# Refining a nanobody against the arginine repressor

The starting design was a 118-residue nanobody, modelled against the arginine repressor of Enterobacterales with all three of its CDR loops engaged.

Target sequence: MPTTTSPLKNLVLDVDHNDAVVVIHTSPGAAQLIARLLDSLGKSQGILGTIAGDDTIFVTPVQRLYRSEAA

Starting nanobody: QVQLQESGGGLVQAGGSLRLSCAASGTNLKINIVGWYRQAPGKEREFVATIIFGVIINYADSVKGRFTISRDNAKNTVYLQMNSLKPEDTAVYYCAVSDVVDPDNPYWGQGTQVTVSS

In silico complex, binder last:
């Protein structure tokens, strides 16, 4: 029933990164919403900028990401 | 259902170190916003550190240079390494996780007590 839907959306499906960019995979159509939310966090929260398609976001962080074992 | 379990608290002398752990079930910390907060008696809960997507890290000014947040994705666990501890760091420390689309409604752990004696 629509009136009893879970509040949890789980729109981010996976996250990966290299030394410079975070790549976020989302449910179809969710990338722009999530990218706007990330942009609202701003540089003070470590986000330099984002570009979003339909289901993928590239995030450029303020600081380099050189944790190769973290993937 | 999301469950968070903090551990690693205890009694330590000023200048000492502790490492807190936050182990999660029912959610993947890697795709979420994870934070450490603390509450001292008679005070409001305050922000300590966050890690977003396992890689984007922020600290409160009062802990920068002394505390380090990190994670182990295989164990679905986030850590807080606390060095150069001061009596004013005494508090219950809480782990919290939230979905990026609803960041104001986190799930909270039960907390772990950190006591720093002078």

All structures and binding outcomes described here were computed, not measured. Numbering runs sequentially along each chain, and residues belong to the nanobody unless marked as the target's.

In CDR1, Lys30 formed a salt bridge with target Asp14 and a hydrogen bond to the backbone of target Val15, while Ile31 touched target Val12. In CDR2, Phe53 lay on the target's hydrophobic Val12, Val15, Ile24 and Leu38, and Val55 met target His17, Val22 and Leu65. Ile56 rested on target Gly46, and Asn58 hydrogen-bonded to the backbone of target Gln45 in the same loop. In CDR3, Asp99 bonded to the backbone of target Asn10, Val101 touched target Lys9 and Leu37, and Tyr107 met target Leu8.

Each design was built from the best one so far, called the reference, and compared with it.

## CDR2 and the loop around target Gln45

When the changes Ile56 to Pro and Ile57 to Val were introduced into the starting design, predicted binding declined sharply. Ile56 had touched target Gly46, while Ile57 had no stable partner. The new design could not be placed reliably on the target, so its contacts offered no explanation. Proline restricts the backbone and removes an amide hydrogen, which may have distorted CDR2.

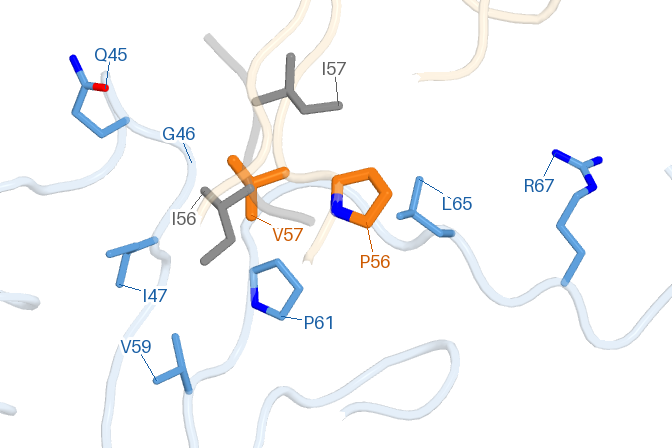
Ile56 to Pro and Ile57 to Val near target Gln45, Gly46 and Ile47, with old side chains gray, new ones orange and target residues blue. Dashes in these pictures mark polar contacts in a single prediction; a bond that most other predictions lack is treated as absent in the text.

Changing Lys30 to Asn and Asn58 to Gly gave a large gain in predicted affinity, and this design became the reference. Position 30 gave up its contacts, including the salt bridge, and Gly58 only grazed target Ser44, Gln45 and Gly46. The nanobody shifted, however: Ile31 left target Val12, Ile33 reached target Leu41, and the framework residue Phe47 settled on target Ser44 and Gln45. Removing the side chain at 58 plausibly let the target loop fit against the framework, although this design alone could not apportion the credit.

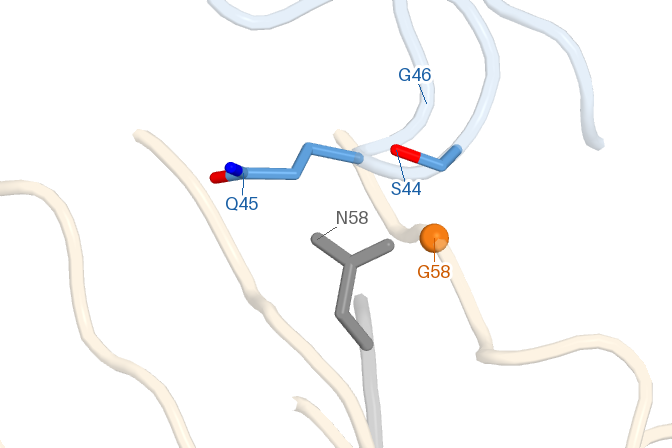
Asn58 to Gly beside target Ser44, Gln45 and Gly46.

The design bearing Val55 to Tyr and Gly58 to Asp was predicted to bind far less well than the reference. Tyr55 kept target Val22 but exchanged target His17 for Leu65, and Asp58 hydrogen-bonded to target Gln45. The nanobody moved, bringing Val2 and Thr27 onto target Leu8 while Ile33 and Phe47 lost their new contacts. The added hydrogen bond apparently did not make up for the lost packing.

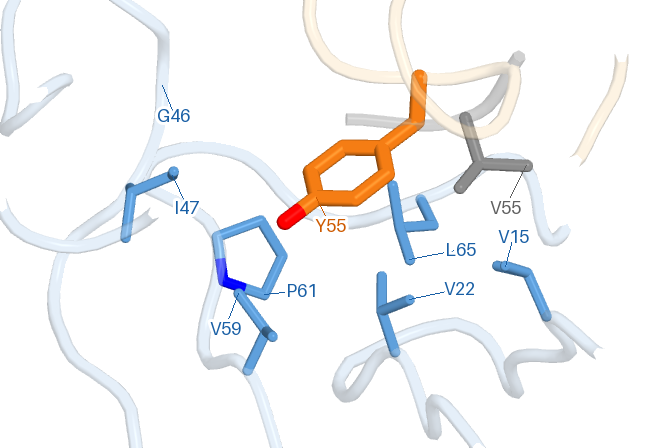
Val55 to Tyr, with target Val15, Val22 and Leu65.

With Ile56 changed to Leu and Pro103 to Ala, modelled binding fell steeply. In the reference, Ile56 nestled among target Val22, Gly46, Ile47 and Val59, whereas leucine, equal in size but branched differently, reached only target Ile47. Ala103 lost proline's contact with target Leu37, and Ile33 and Phe47 also disengaged. Both changes thinned the hydrophobic packing, so either could have been responsible.

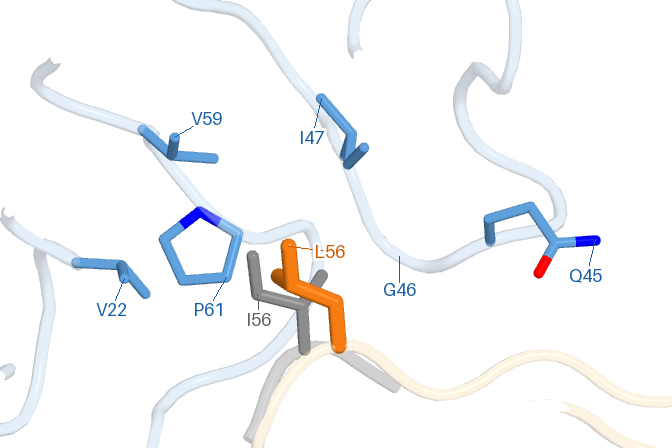
Ile56 to Leu among target Val22, Gly46, Ile47 and Val59.

Returning Gly58 to Asn while changing Asp99 to Val brought a large loss of predicted affinity. Asn58 recovered its bond to the backbone of target Gln45, but the nanobody shifted, and both Phe47 and Thr50 came away from that loop. Position 99 moved from target Lys9 to Leu8. The result fitted the idea that a side chain at 58 props the surfaces apart, though Val99 may have contributed.

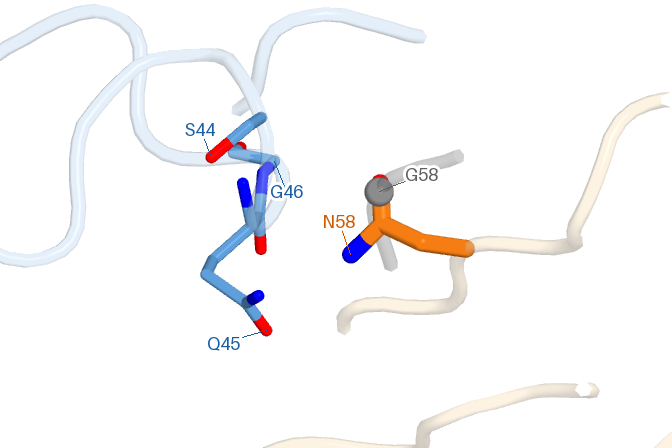
Gly58 to Asn facing target Ser44, Gln45 and Gly46.

A design carrying only Ile56 to Pro was expected to hold the target more weakly than the reference. Proline gave up the pocket that isoleucine had filled and merely brushed target Leu65. In the altered pose, Ile33 slid from target Leu41 to Leu37 and Leu38, Tyr37 hydrogen-bonded to target Gln45, and Ile52 lost target Ile47. Proline's compact ring probably could not reach far enough to replace isoleucine.

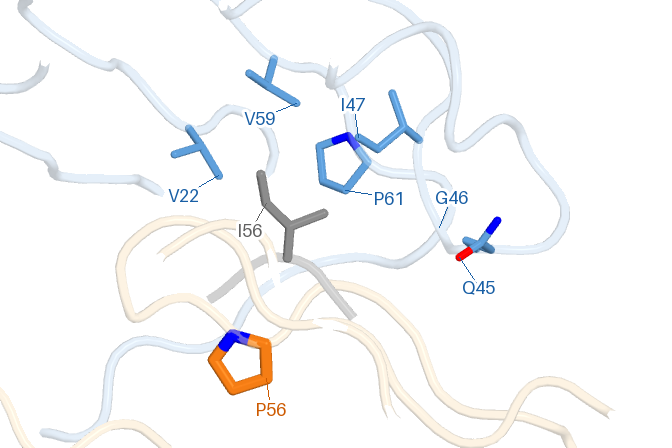
Ile56 to Pro, with target Val22, Gly46, Ile47 and Val59.

When Ile56 to Met was combined with Pro103 to Ala, computed binding declined markedly. Methionine retained target Ile47 and Val59 but missed target Val22 and Gly46, and Ala103 again had no lasting contact. Phe47 and Ile52 lost packing on the target loop, although Asn32 gained a hydrogen bond to target Asn10. A flexible chain may fill this pocket less snugly than isoleucine, but its effect could not be separated from that of Ala103.

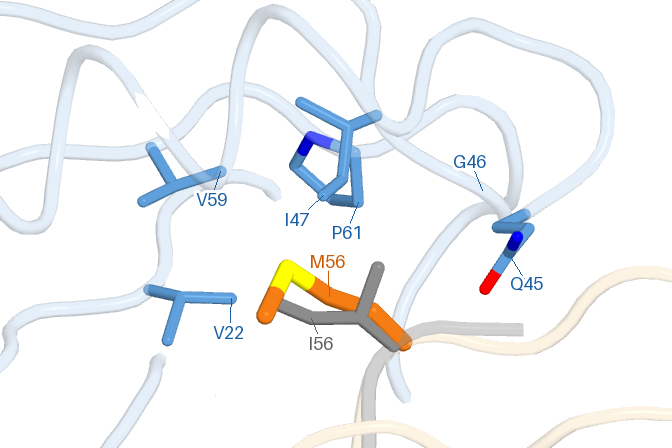
Ile56 to Met near target Val22, Gly46, Ile47 and Val59.

Pairing Gly58 to Leu with Tyr59 to Trp caused a heavy loss in predicted affinity. In the reference, the backbone of Tyr59 hydrogen-bonded to the backbone of target Ser44, which requires the chains to lie close together. No dependable pose emerged for the new design, so crowding by the larger side chains remained only a reasonable guess.

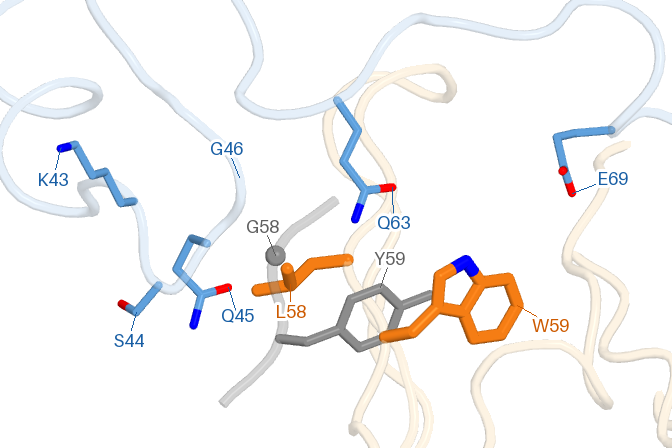
Gly58 to Leu and Tyr59 to Trp beside target Lys43, Ser44, Gln45 and Gly46.

The nanobody with Asn28 to Asp and Gly58 to Asn was predicted to bind less well than the reference. Position 28 had no persistent contact before or after. Asn58 hydrogen-bonded to the backbones of target Gln45 and Gly46, yet the pose shifted again, with Val2 and Thr27 meeting target Leu8 as Ile33 and Phe47 let go. This made position 58 the likelier cause, and suggested that leaving room there was worth more than adding hydrogen bonds.

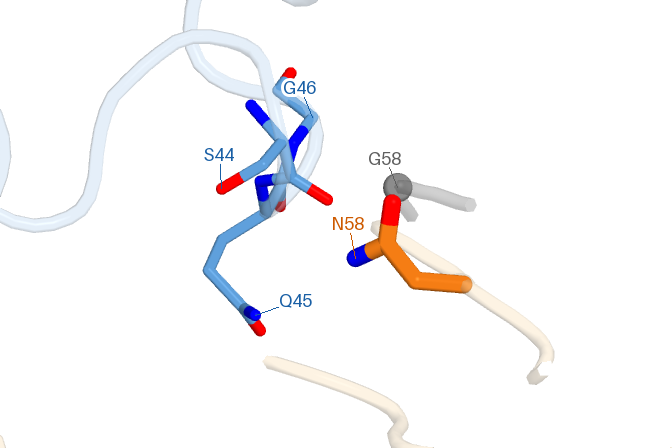
Gly58 to Asn next to the target's Ser44, Gln45 and Gly46.

## The target's helices and the neighbouring loops

When Ile33 to Tyr and Thr50 to Val entered the reference, predicted binding declined. Tyr33 kept target Leu41 and added packing and a hydrogen bond to target Gln45. Val50 touched target Gln45 as threonine had, but Phe47 lost target Ser44. The larger ring may have crowded the loop, or the missing hydroxyl at 50 may have mattered beside a polar glutamine.

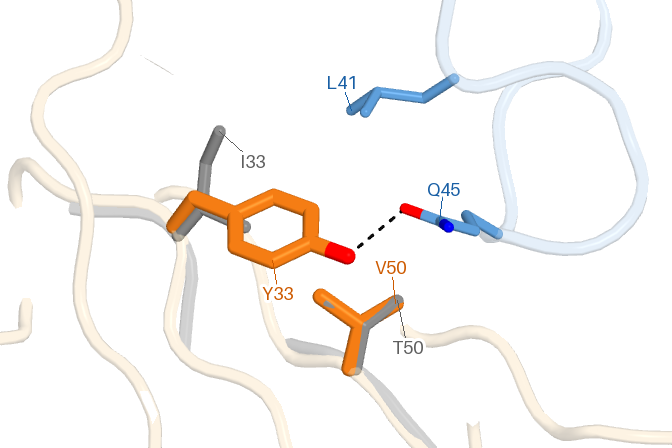
Ile33 to Tyr and Thr50 to Val, with target Leu41 and Gln45.

Changing Val100 to Trp produced a loss of computed affinity. Valine sat against the target's helical Ile34 and Leu38, and tryptophan kept both while extending to target Leu8 and Leu37. The contacts did not explain the decline, though such a large ring may have fitted only with strain.

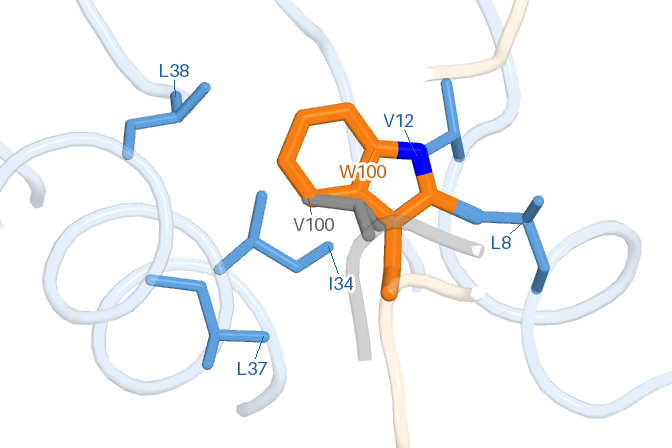
Val100 to Trp among target Leu8, Ile34, Leu37 and Leu38.

The design bearing Ile31 to Tyr and Ile56 to Val was modelled as a weaker binder than the reference. Ile31 had only skimmed target Asn10, whereas tyrosine lay against target Val12 and Val15. Val56 kept target Gly46 and Ile47 and touched target Pro61, but lost target Val22 and Val59. Phe47 also left target Ser44. Valine branches like isoleucine but is a carbon shorter, so reduced reach was a possible cause, as was the new bulk at 31.

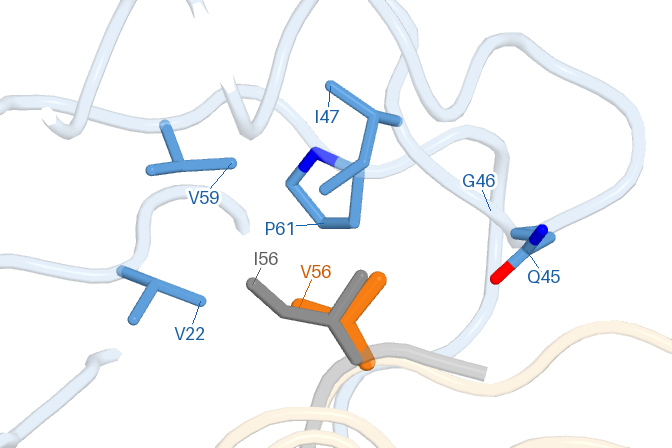
Ile56 to Val, with target Val22, Gly46, Ile47, Val59 and Pro61.

When Thr50 to Ser was introduced alone, predicted binding improved, and this design became the reference. Both residues lay against target Gln45, so the contacts showed no clear cause. Serine keeps the hydroxyl and sheds a methyl group, which perhaps eased the fit against the target loop. The earlier valine, which kept the bulk and lost the hydroxyl, was consistent with that reading.

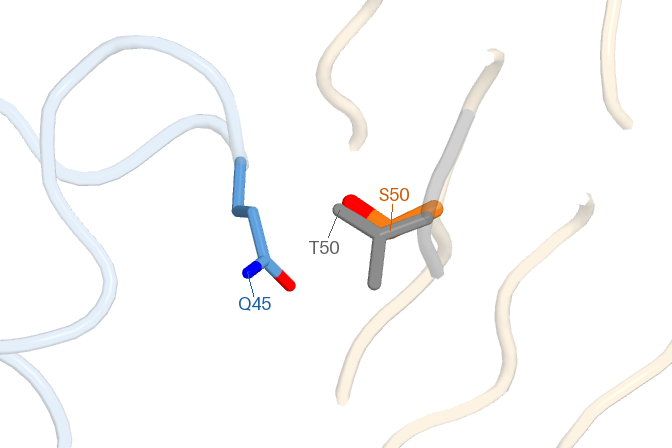
Thr50 to Ser beside target Gln45.

## CDR2 against the target's strands

Changing Val55 to Tyr by itself lowered predicted affinity. Valine had touched target His17 and Val22, whereas tyrosine met target Val15 and His17. Nearby, Phe53 lost target Val12, although Ser50 gained a hydrogen bond to the backbone of target Gln45. The aromatic ring seemed too large for valine's place, since in neither design containing it did it touch target His17 and Val22 together.

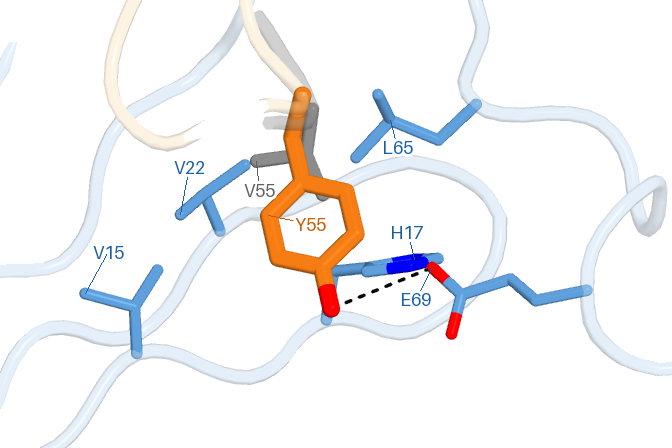
Val55 to Tyr near target Val15, His17 and Val22.

The design carrying Val55 to Leu and Tyr107 to His was predicted to bind better than the reference and replaced it. Leu55 held both target His17 and Val22, while position 107 made no sustained contact as either residue. Val101 gained target Ile34, and Phe53 lost target Leu38. A slightly longer aliphatic chain may have covered the strand surface more fully, but an indirect effect of His107 could not be excluded.

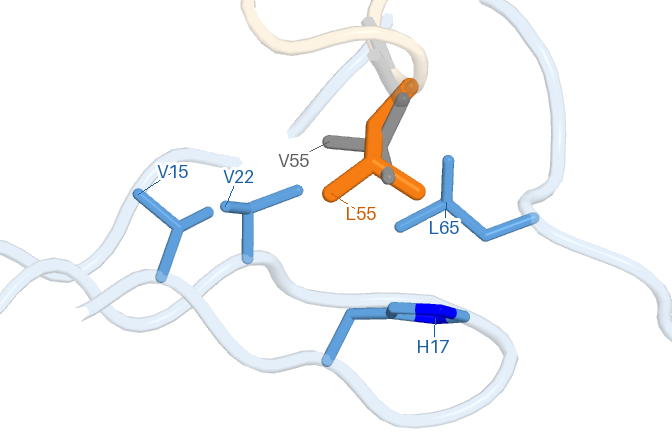
Val55 to Leu, with target Val15, His17, Val22 and Leu65.

## Around target Leu37 and Leu41

When Pro103 to Arg was introduced into this reference, modelled binding weakened. Proline had rested on target Leu37. Arginine kept that contact, reached target Leu41, and hydrogen-bonded to target Ser40 and the backbone of target Leu37. However, Val100 and Val101 both lost target Ile34, and Ser50 left target Gln45. Proline's rigidity may have held CDR3 in a shape that let its neighbours pack.

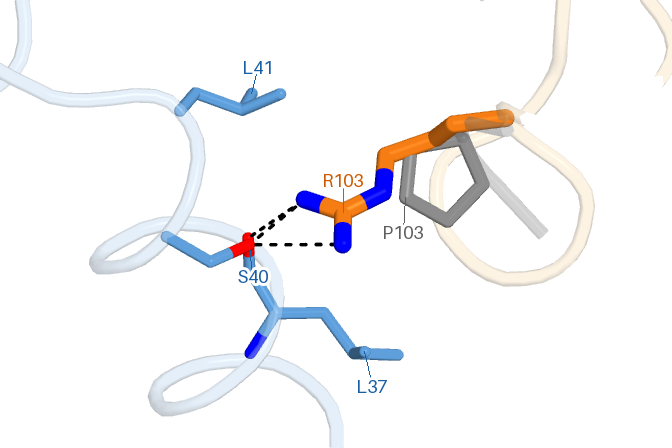
Pro103 to Arg beside target Leu37, Ser40 and Leu41.

Combining Ile52 to Glu with Gly58 to Ile led to a large loss in predicted affinity. Ile52 had lain against target Leu41 and Ile47, a hydrophobic setting in which a charge would be costly to bury, and isoleucine added bulk where Gly58 had skimmed the target loop. The complex could not be modelled with confidence, so neither explanation could be checked.

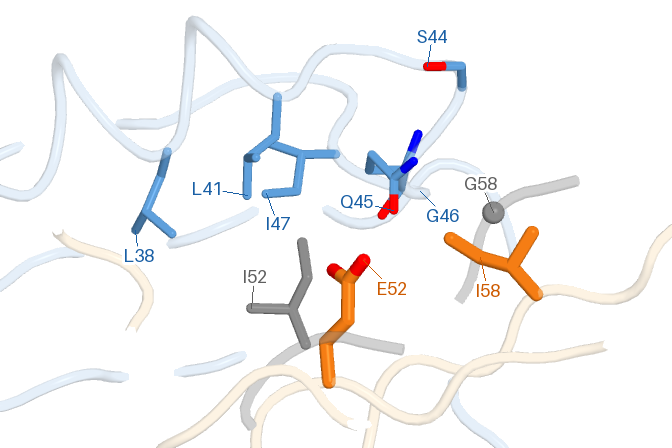
Ile52 to Glu and Gly58 to Ile, with target Leu41, Ser44, Gln45, Gly46 and Ile47.

## The interface as a whole

The best design carried Lys30 to Asn, Thr50 to Ser, Val55 to Leu, Asn58 to Gly and Tyr107 to His. It was predicted to bind far better than the starting nanobody, and its interface was modelled with confidence.

Final nanobody: QVQLQESGGGLVQAGGSLRLSCAASGTNLNINIVGWYRQAPGKEREFVASIIFGLIIGYADSVKGRFTISRDNAKNTVYLQMNSLKPEDTAVYYCAVSDVVDPDNPHWGQGTQVTVSS

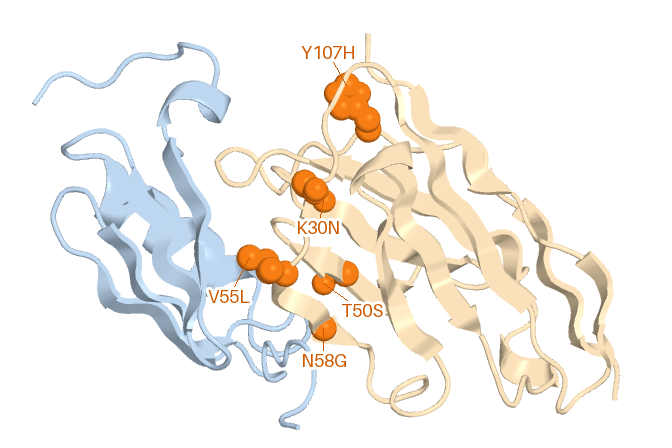
The final complex, with the target pale blue, the nanobody pale orange and the side chains that differ from the start as orange spheres.

The predictions favored a largely hydrophobic interface centred on CDR2. Ile52 covered target Leu41 and Ile47, with Ile33 also meeting that leucine, and Phe53 lay on target Val12, Val15 and Ile24. Position 55 did best with a medium aliphatic chain against target His17 and Val22. Ile56 finished among target Val22, Gly46, Ile47 and Pro61, and every design that replaced it fared worse, though only proline was tested alone. In CDR3, compact Val100, Val101 and Pro103 covered the target's helical Leu8, Ile34, Leu37 and Leu38.

At target Ser44 and Gln45, the predictions favored small partners: glycine at 58 and serine at 50, alongside Phe47 packing and the backbone hydrogen bond from Tyr59. They went against tyrosine at 55, proline at 56, tryptophan at 100 and arginine at 103, and against the paired changes that restored a side chain at 58 or put a charge at 52. Extra hydrogen bonds generally brought no predicted benefit when they came at the expense of this close packing.